Q: A tryptophan on a strand, beside helices rich in charged residues, marks this site on a type II toxin-antitoxin system RelE/ParE family toxin.

The target is: MTSVRWTHSARRDYRNVLEWLNDRNPTAATRTADRIDDRLALLARMPQMGRSGRVEGTRELVISRTRYLVVYRFEETTDQILIVRLLHGAQRWPPG

The starting minibinder, with 63 residues in three helices, is: NEDDEEQKEEFAREIGKQYYLMFAQQYPGASKEEILELFRKKASLFGEDAPRIEKYLEEFANQ

Predicted structure:
Amino acid sequence: MTSVRWTHSARRDYRNVLEWLNDRNPTAATRTADRIDDRLALLARMPQMGRSGRVEGTRELVISRTRYLVVYRFEETTDQILIVRLLHGAQRWPPG
Amino acid sequence: NEDDEEQKEEFAREIGKQYYLMFAQQYPGASKEEILELFRKKASLFGEDAPRIEKYLEEFANQ
């Protein structure tokens, strides 16, 4: 089983998503969080399922039926996924 | 380092809070043990952060 790690930015992204969803509609928050979590679990089983990313060395996975995009790296030698960002469709990527 | 650990701690506390709110809303009669089991099914997604998140989730469930 591929291990999953998070950058500081990705941790902040995920926290912000959950917080925003719960503040607006807790029932919808549960549904959206489940969709994100389910796709991340699938990604851990199939680390190369994402498309080649806009930033070299990254891959990108669209969370179906949401506007969220996961940016990640897969390090084959250690069998690890590093979640770099969780972005909403309105956010710029790469930055600046 | 100490700043990095503080950021990991704050992350875990906030995620624990948000999962508690979601689980309590979805399962209003759930015991503390049931809430913890719901999180444990997702724990691998959080890797090294999972133990701290579970700690805070338990603290929120005790309130």
């Amino acid at each position: 089983m591929t291990s999953v790690r998070w950058t500081h930015s990705a941790r902040r992204d995920y926290r912000n998503v959950l917080e925003w969803l719960n503040d607006r509609n807790p029932t919808a928050a549960t549904r959206t969080a489940d969709r994100i979590d389910d796709r991340l679990a699938l990604l851990a089983r199939m680390p190369q399922m994402g498309r080649s990313g806009r930033v070299e060395g990254t891959r990108e996975l669209v969370i179906s039926r949401t506007r969220y995009l996961v940016v990640y790296r897969f390090e084959e030698t250690t069998d690890q996924i590093l979640i770099v960002r969780l972005l909403h469709g309105a956010q710029r990527w790469p930055p600046g | 380092n100490e700043d990095d650990e503080e950021q990991k701690e704050e992350f875990a506390r906030e995620i624990g809070k948000q999962y508690y709110l979601m689980f309590a809303q979805q399962y209003p009669g759930a015991s503390k043990e049931e809430i913890l089991e719901l999180f444990r099914k997702k724990a691998s997604l959080f890797g090294e952060d999972a133990p701290r998140i579970e700690k805070y989730l338990e603290e929120f469930a005790n309130q």

What evidence is there for comparing its mutants?

A: The structures and binding outcomes are all predictions, with no measured affinities behind them. Each mutant is built from and compared with the reference, the best design so far.

Q: What do Q26M, K42R and F46W do together?

A: This mutant is expected to be a weaker binder, so the start remains the reference. On binder helix 1, Met26 leans more on target Thr30. On helix 2, Arg42 keeps the salt bridges to target Asp34 and Asp37, and Trp46 reaches target Trp6 as well as Tyr14. Binder Glu48, however, loses its salt bridge to target Arg11, which may outweigh the added packing.

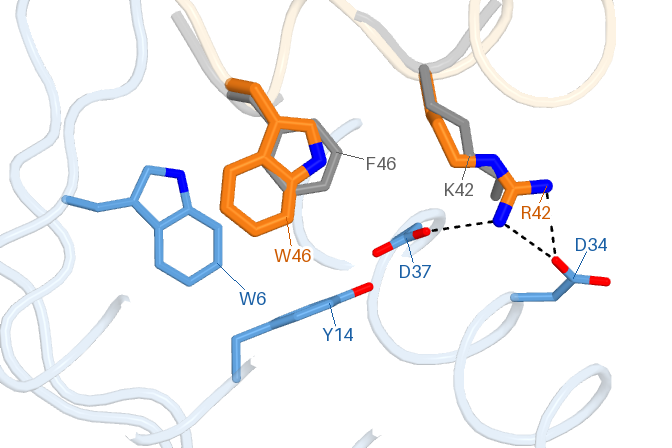
F46W and K42R, with old side chains gray, new ones orange, and target Trp6, Tyr14, Asp34 and Asp37 blue. Here and below, any dashes link polar atoms that lie close in one sampled model; the text goes by what most predictions agree on, which may be fewer bonds.

Q: And Q7L with Q26R, both on helix 1?

A: The prediction is a stronger binder, which becomes the reference. Leu7 rests against target His8 without glutamine's hydrogen bond, while Arg26 settles on target Thr30, which Gln26 only grazes. The longer side chain may help, but neither mutation is tested alone.

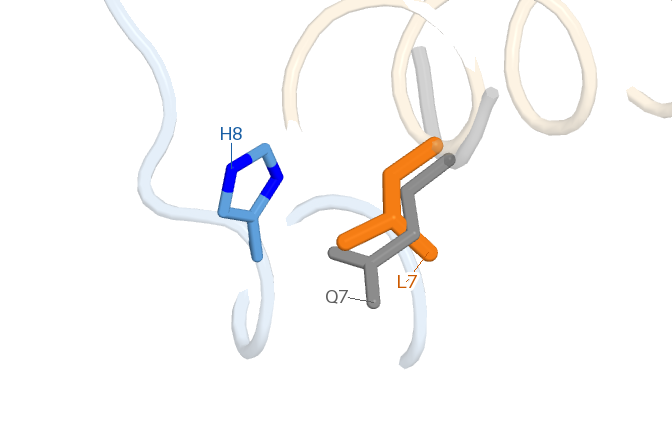
Q7L beside target His8.

Q: What about N62D, on helix 3?

A: Predicted binding is about the same, and the reference stays. Neither side chain has a lasting contact with the target.

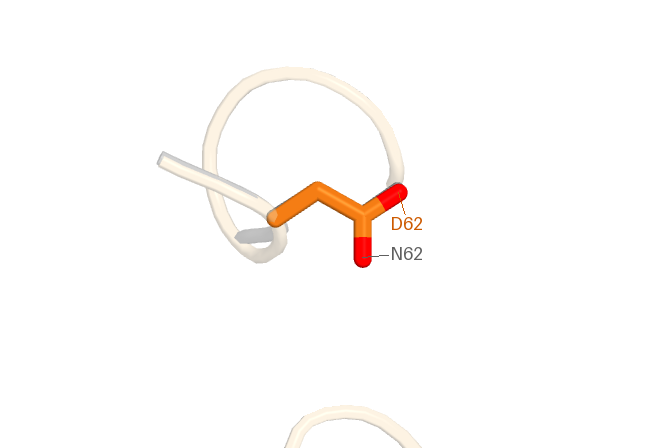
N62D, with no target residue near enough to draw.

Q: How does L21E, on helix 1, fare?

A: It is expected to bind about equally well and is not kept. Leu21 only brushes target Asn22 and Glu21 finds no steady partner, so there seems little to lose. Binder Ile15 gains contact with target Leu18.

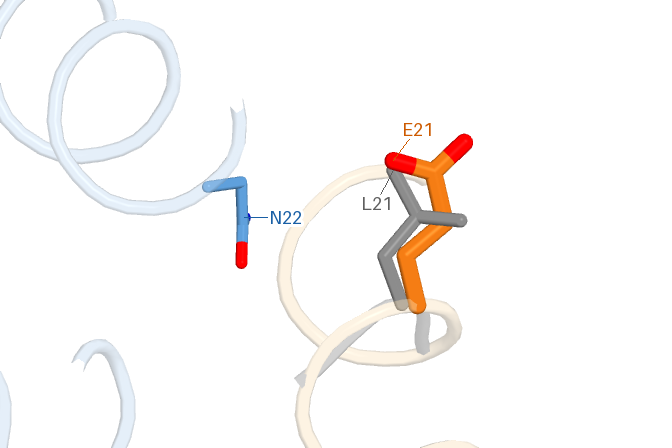
L21E near target Asn22.

Q: What follows from E14Y, R26H and G47E?

A: A much weaker binder is expected, so all are dropped. On helix 1, the new tyrosine covers target Glu19 as well as Arg15, and His26 stays on target Thr30. In the loop, Glu47 presses against target Ser3 and Val4, where glycine only skims Val4. These added contacts do not explain the loss, though the loop may need glycine's backbone freedom.

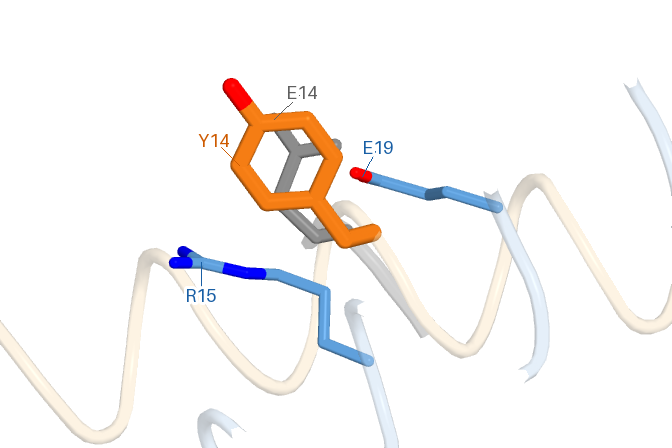
E14Y with target Arg15 and Glu19.

Q: Suppose E14Y comes with D4R and L21Y instead?

A: That combination is expected to be a weaker binder and is set aside. Arg4 keeps a hydrogen bond to target His8, binder Tyr14 again meets target Arg15 and Glu19, and Tyr21 has no stable contact. Despite gains elsewhere, binder Ile15 leaves target Arg15, and binder Gln18 loses target Glu19 and a backbone hydrogen bond with target Asn22. Helix 1 may sit less comfortably.

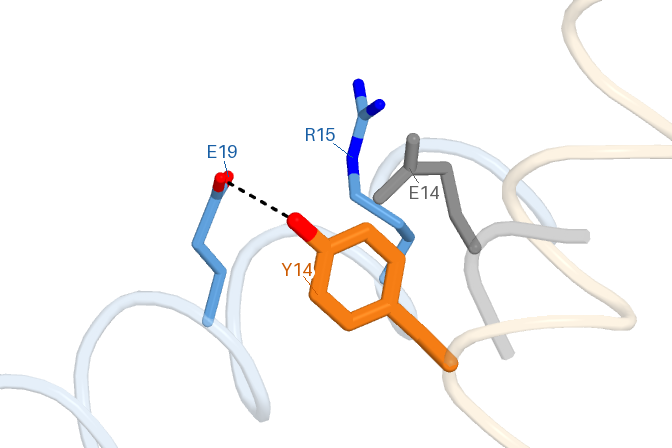
E14Y in this combination, beside target Arg15 and Glu19.

Q: What happens with Q18Y, F46L and D49Q?

A: Binding is predicted to be far weaker, and the reference holds. In the reference, binder Gln18 hydrogen-bonds to target Asn22, Phe46 lies against target Tyr14, and Asp49 pairs with target Arg11. The mutant alters a contact on each helix and cannot be placed reliably, so its new contacts are unknown.

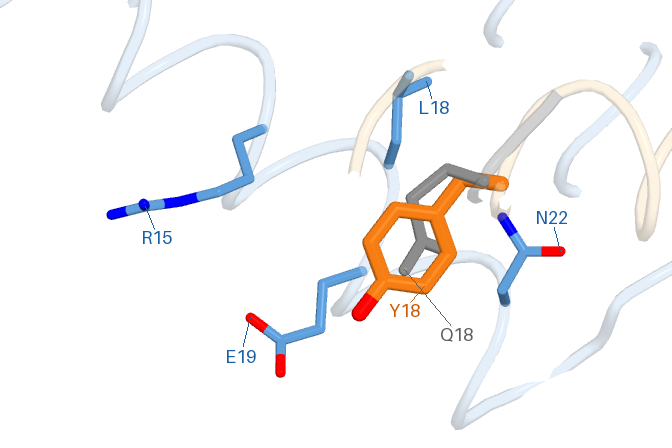
Q18Y with target Arg15, Leu18, Glu19 and Asn22.

Q: And L7M with K42Y?

A: This is expected to be a much weaker binder and is discarded. Its position on the target is too uncertain to read contacts from. Tyrosine cannot replace the charge that binder Lys42 offers target Asp34 and Asp37, a plausible cause, although the change beside target His8 could contribute.

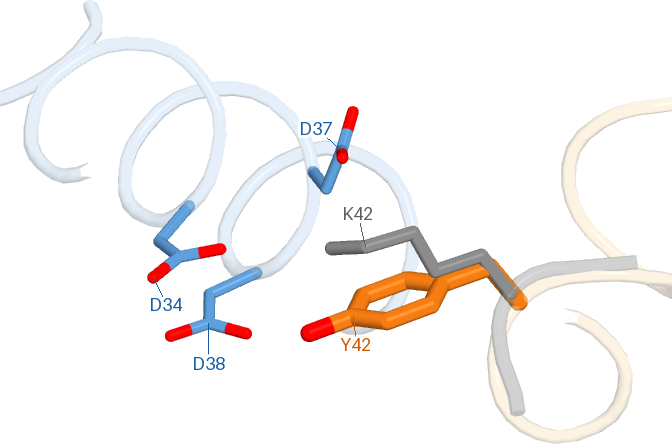
K42Y near target Asp34, Asp37 and Asp38.

Q: How do L7N, I15L and N62D compare?

A: Together they are expected to make a stronger binder, and all enter the reference. Asn7 keeps leucine's contact with target His8, hydrogen-bonds to its backbone and reaches target Arg11. Further along helix 1, Leu15 retains target Tyr14 but leaves Arg15, while binder Phe11 gains target Trp6 and Tyr14. Binder Asp4 and Gln18 each lose a hydrogen bond. Asp62 lies off the interface and is neutral alone, so the helix 1 mutations probably account for the gain.

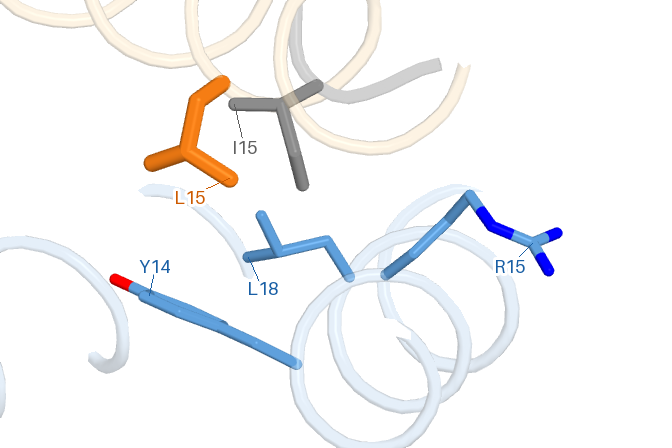
I15L among target Tyr14, Arg15 and Leu18.

Q: What about Q18N with F46I?

A: The pair is predicted to bind much more weakly and is not retained. The shorter Asn18 touches target Leu18 but loses Ala29, Ala33 and the hydrogen bonds to Asn22 and Thr30. Ile46 gives up phenylalanine's contact with target Trp6 and only grazes Val4, while binder Leu45 loses its backbone hydrogen bond to target Trp6. Both replacements may lack the necessary reach.

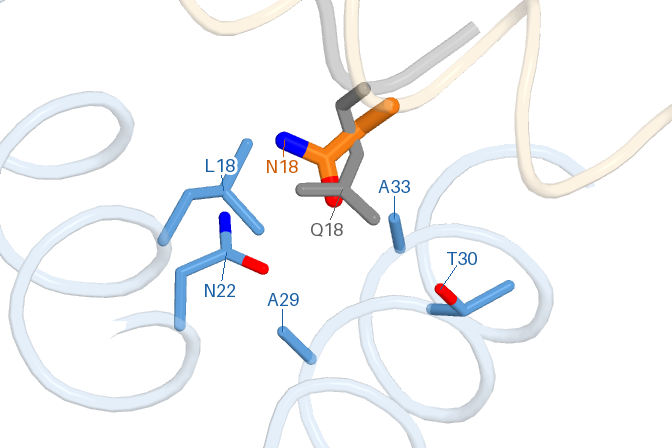
Q18N with target Leu18, Asn22, Ala29, Thr30 and Ala33.

Q: What do F11Y and D49Q give?

A: They give a far weaker predicted binder, leaving the reference unchanged. Binder Phe11 nestles against target Trp6, Arg11 and Tyr14, whereas tyrosine keeps only Arg11, perhaps because its hydroxyl fits poorly. Uncharged Gln49 loses the salt bridge to that arginine. The binder shifts, and its Asn7 parts from target His8.

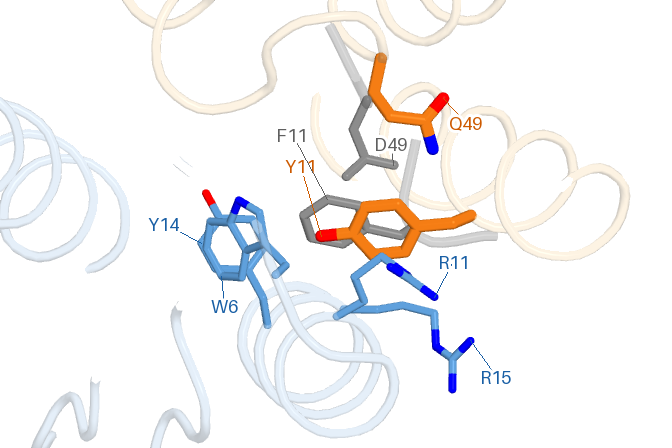
F11Y and D49Q with target Trp6, Arg11, Tyr14 and Arg15.

Q: And L21E combined with L45Q?

A: Expected binding is much weaker, so neither is kept. Glu21 again has no steady partner. On helix 2, Gln45 keeps the backbone bond to target Trp6 and contact with Leu40, but trades target Ala41 for a hydrogen bond to Asp37. Since L21E alone is neutral in an earlier reference, the likely cause is a polar amide on a hydrophobic patch.

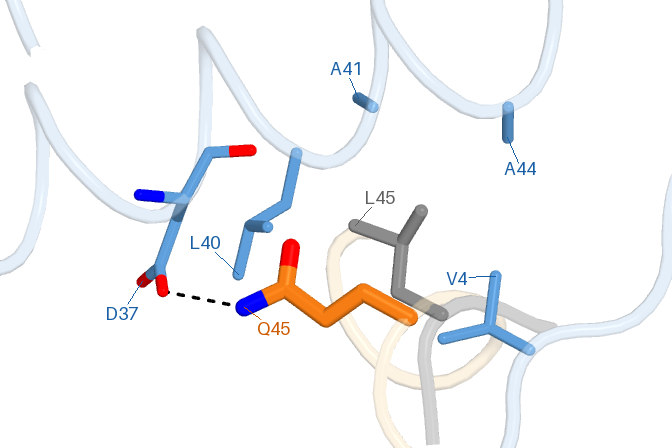
L45Q near target Asp37, Leu40 and Ala41.

Q: How about two tryptophans, F11W and L45W?

A: This mutant is expected to be a far weaker binder and is dropped. Trp11 touches target Arg11 and bonds to its backbone, but loses target Trp6 and Tyr14. Trp45 spreads over more of the target yet loses the backbone bond to Trp6. The binder moves, suggesting that one or both rings are too bulky.

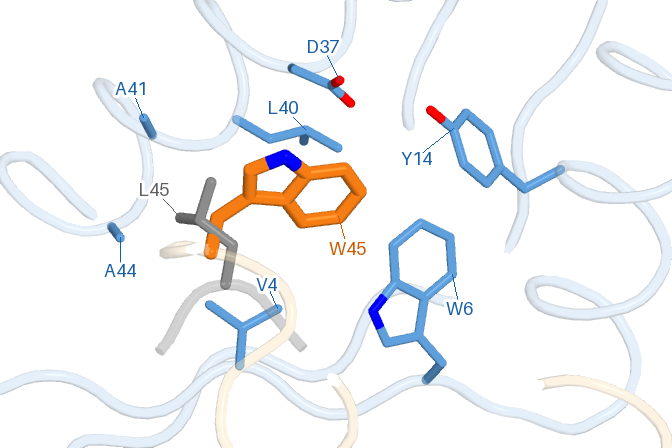
L45W among target Trp6, Asp37, Leu40 and Ala41.

Q: What comes of Q18N with E48M?

A: Much weaker binding is predicted, and the reference stands. Asn18 does hydrogen-bond to target Asn22 here, but again misses Ala29, Thr30 and Ala33. In the loop, Met48 gives up glutamate's salt bridge to target Arg11. Either loss could matter.

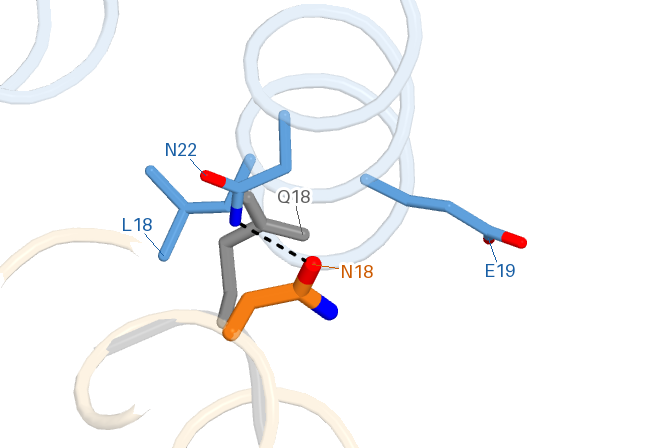
Q18N near target Leu18, Glu19 and Asn22, with the old binder laid onto the new pose.

Q: What does E14V do alone?

A: It is expected to make a stronger binder and becomes the reference. Binder Glu14 lies on target Arg15 and Leu18, close to the similarly negative target Glu19. Valine keeps both contacts and also rests on Glu19, so it probably helps by removing repulsion while preserving packing.

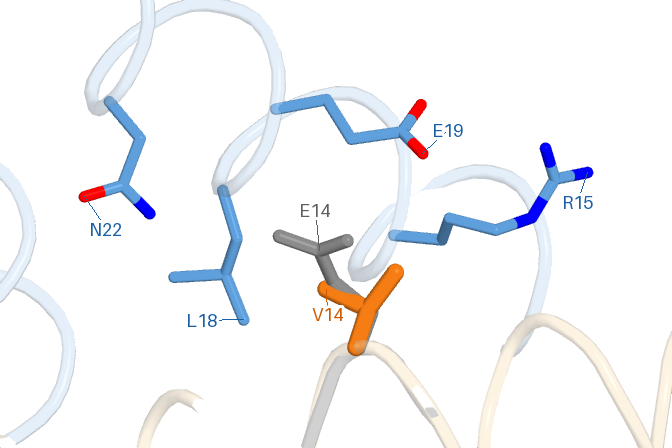
E14V with target Arg15, Leu18, Glu19 and Asn22.

Q: And E10M, a helical turn away?

A: Predicted binding is essentially unchanged, so binder Glu10 stays. Methionine keeps the contact with target Arg15 and also removes a negative charge near target Glu19. The contacts do not explain why this brings no gain.

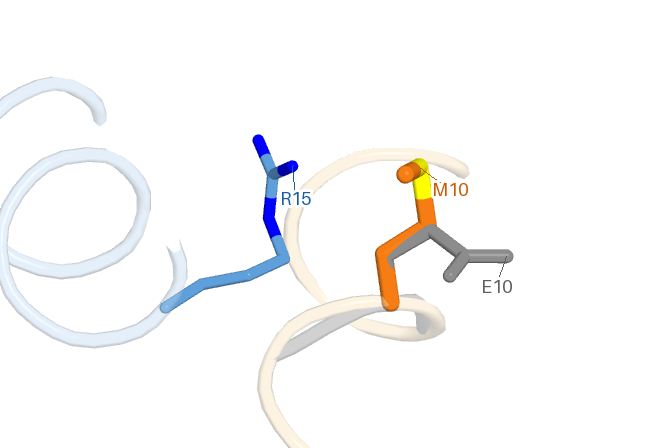
E10M beside target Arg15.

Q: How does F11Y fare with R26F?

A: The mutant is expected to be a much weaker binder and is set aside. Tyr11 again keeps target Arg11 but loses Trp6 and Tyr14. Phe26 lies across target Thr27, Thr30 and Arg31, but lacks the salt bridge that Arg26 now makes with target Asp34. The two effects cannot be separated.

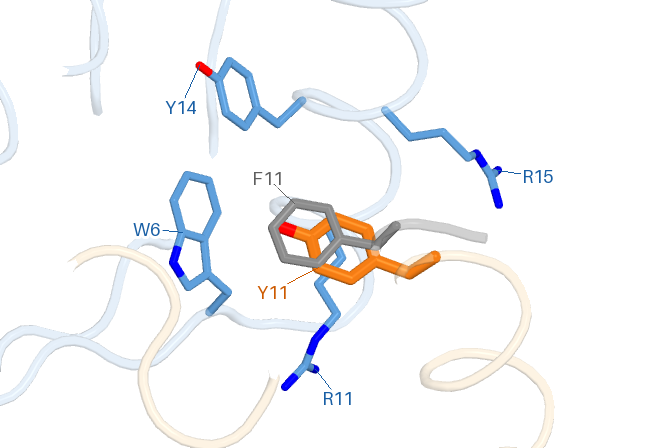
F11Y with target Trp6, Arg11, Tyr14 and Arg15.

Q: What about F11I by itself?

A: A far weaker binder is predicted, so Phe11 stays. Isoleucine touches target Arg11, Tyr14 and Arg15 but misses Trp6. Hydrophobicity alone appears insufficient without phenylalanine's flat shape and reach.

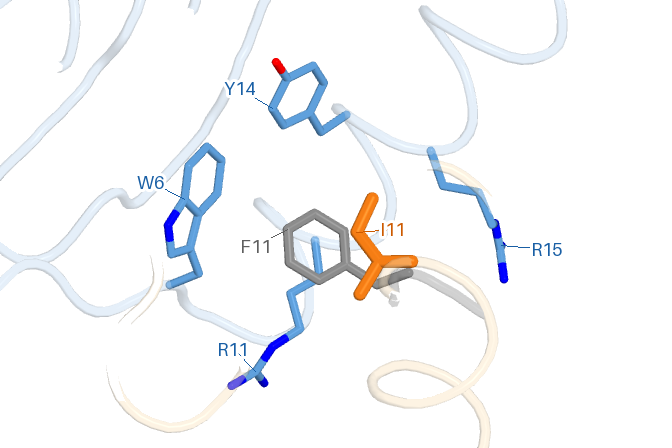
F11I with target Trp6, Arg11, Tyr14 and Arg15.

Q: Which design is best overall?

A: The one carrying Q7N, E14V, I15L, Q26R and N62D. It has a confidently modelled interface and is expected to be a much stronger binder than the start.

Its sequence is: NEDDEENKEEFARVLGKQYYLMFAQRYPGASKEEILELFRKKASLFGEDAPRIEKYLEEFADQ

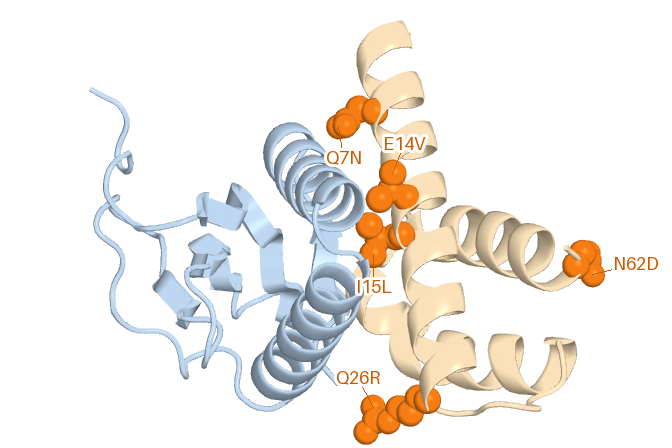
The final complex, with the target pale blue, the binder pale orange and changed side chains as orange spheres.

Q: So what does this target want from a binder?

A: The predictions favor closely fitted hydrophobic side chains: binder Phe11 against target Trp6, Arg11 and Tyr14, Leu45 on target Leu40 and Ala41, and a small, uncharged Val14 beside target Glu19.

With less certainty, because the mutations come in groups, they favor binder Leu15 on target Tyr14, Phe46 on target Trp6, and Gly47 bonding to the backbone of target Val4. Amides suit binder positions 7 and 18, with asparagine at target His8 and the longer glutamine spanning target Asn22 and Thr30. Opposite charges surround these contacts: binder Arg26 and Lys42 meet target Asp34 and Asp37, while binder Glu48 and Asp49 meet target Arg11.

The predictions argue against removing those charges, shortening binder Gln18, putting glutamine or tryptophan at position 45, or replacing Phe11 with tyrosine, tryptophan or isoleucine, even when the replacement makes new contacts.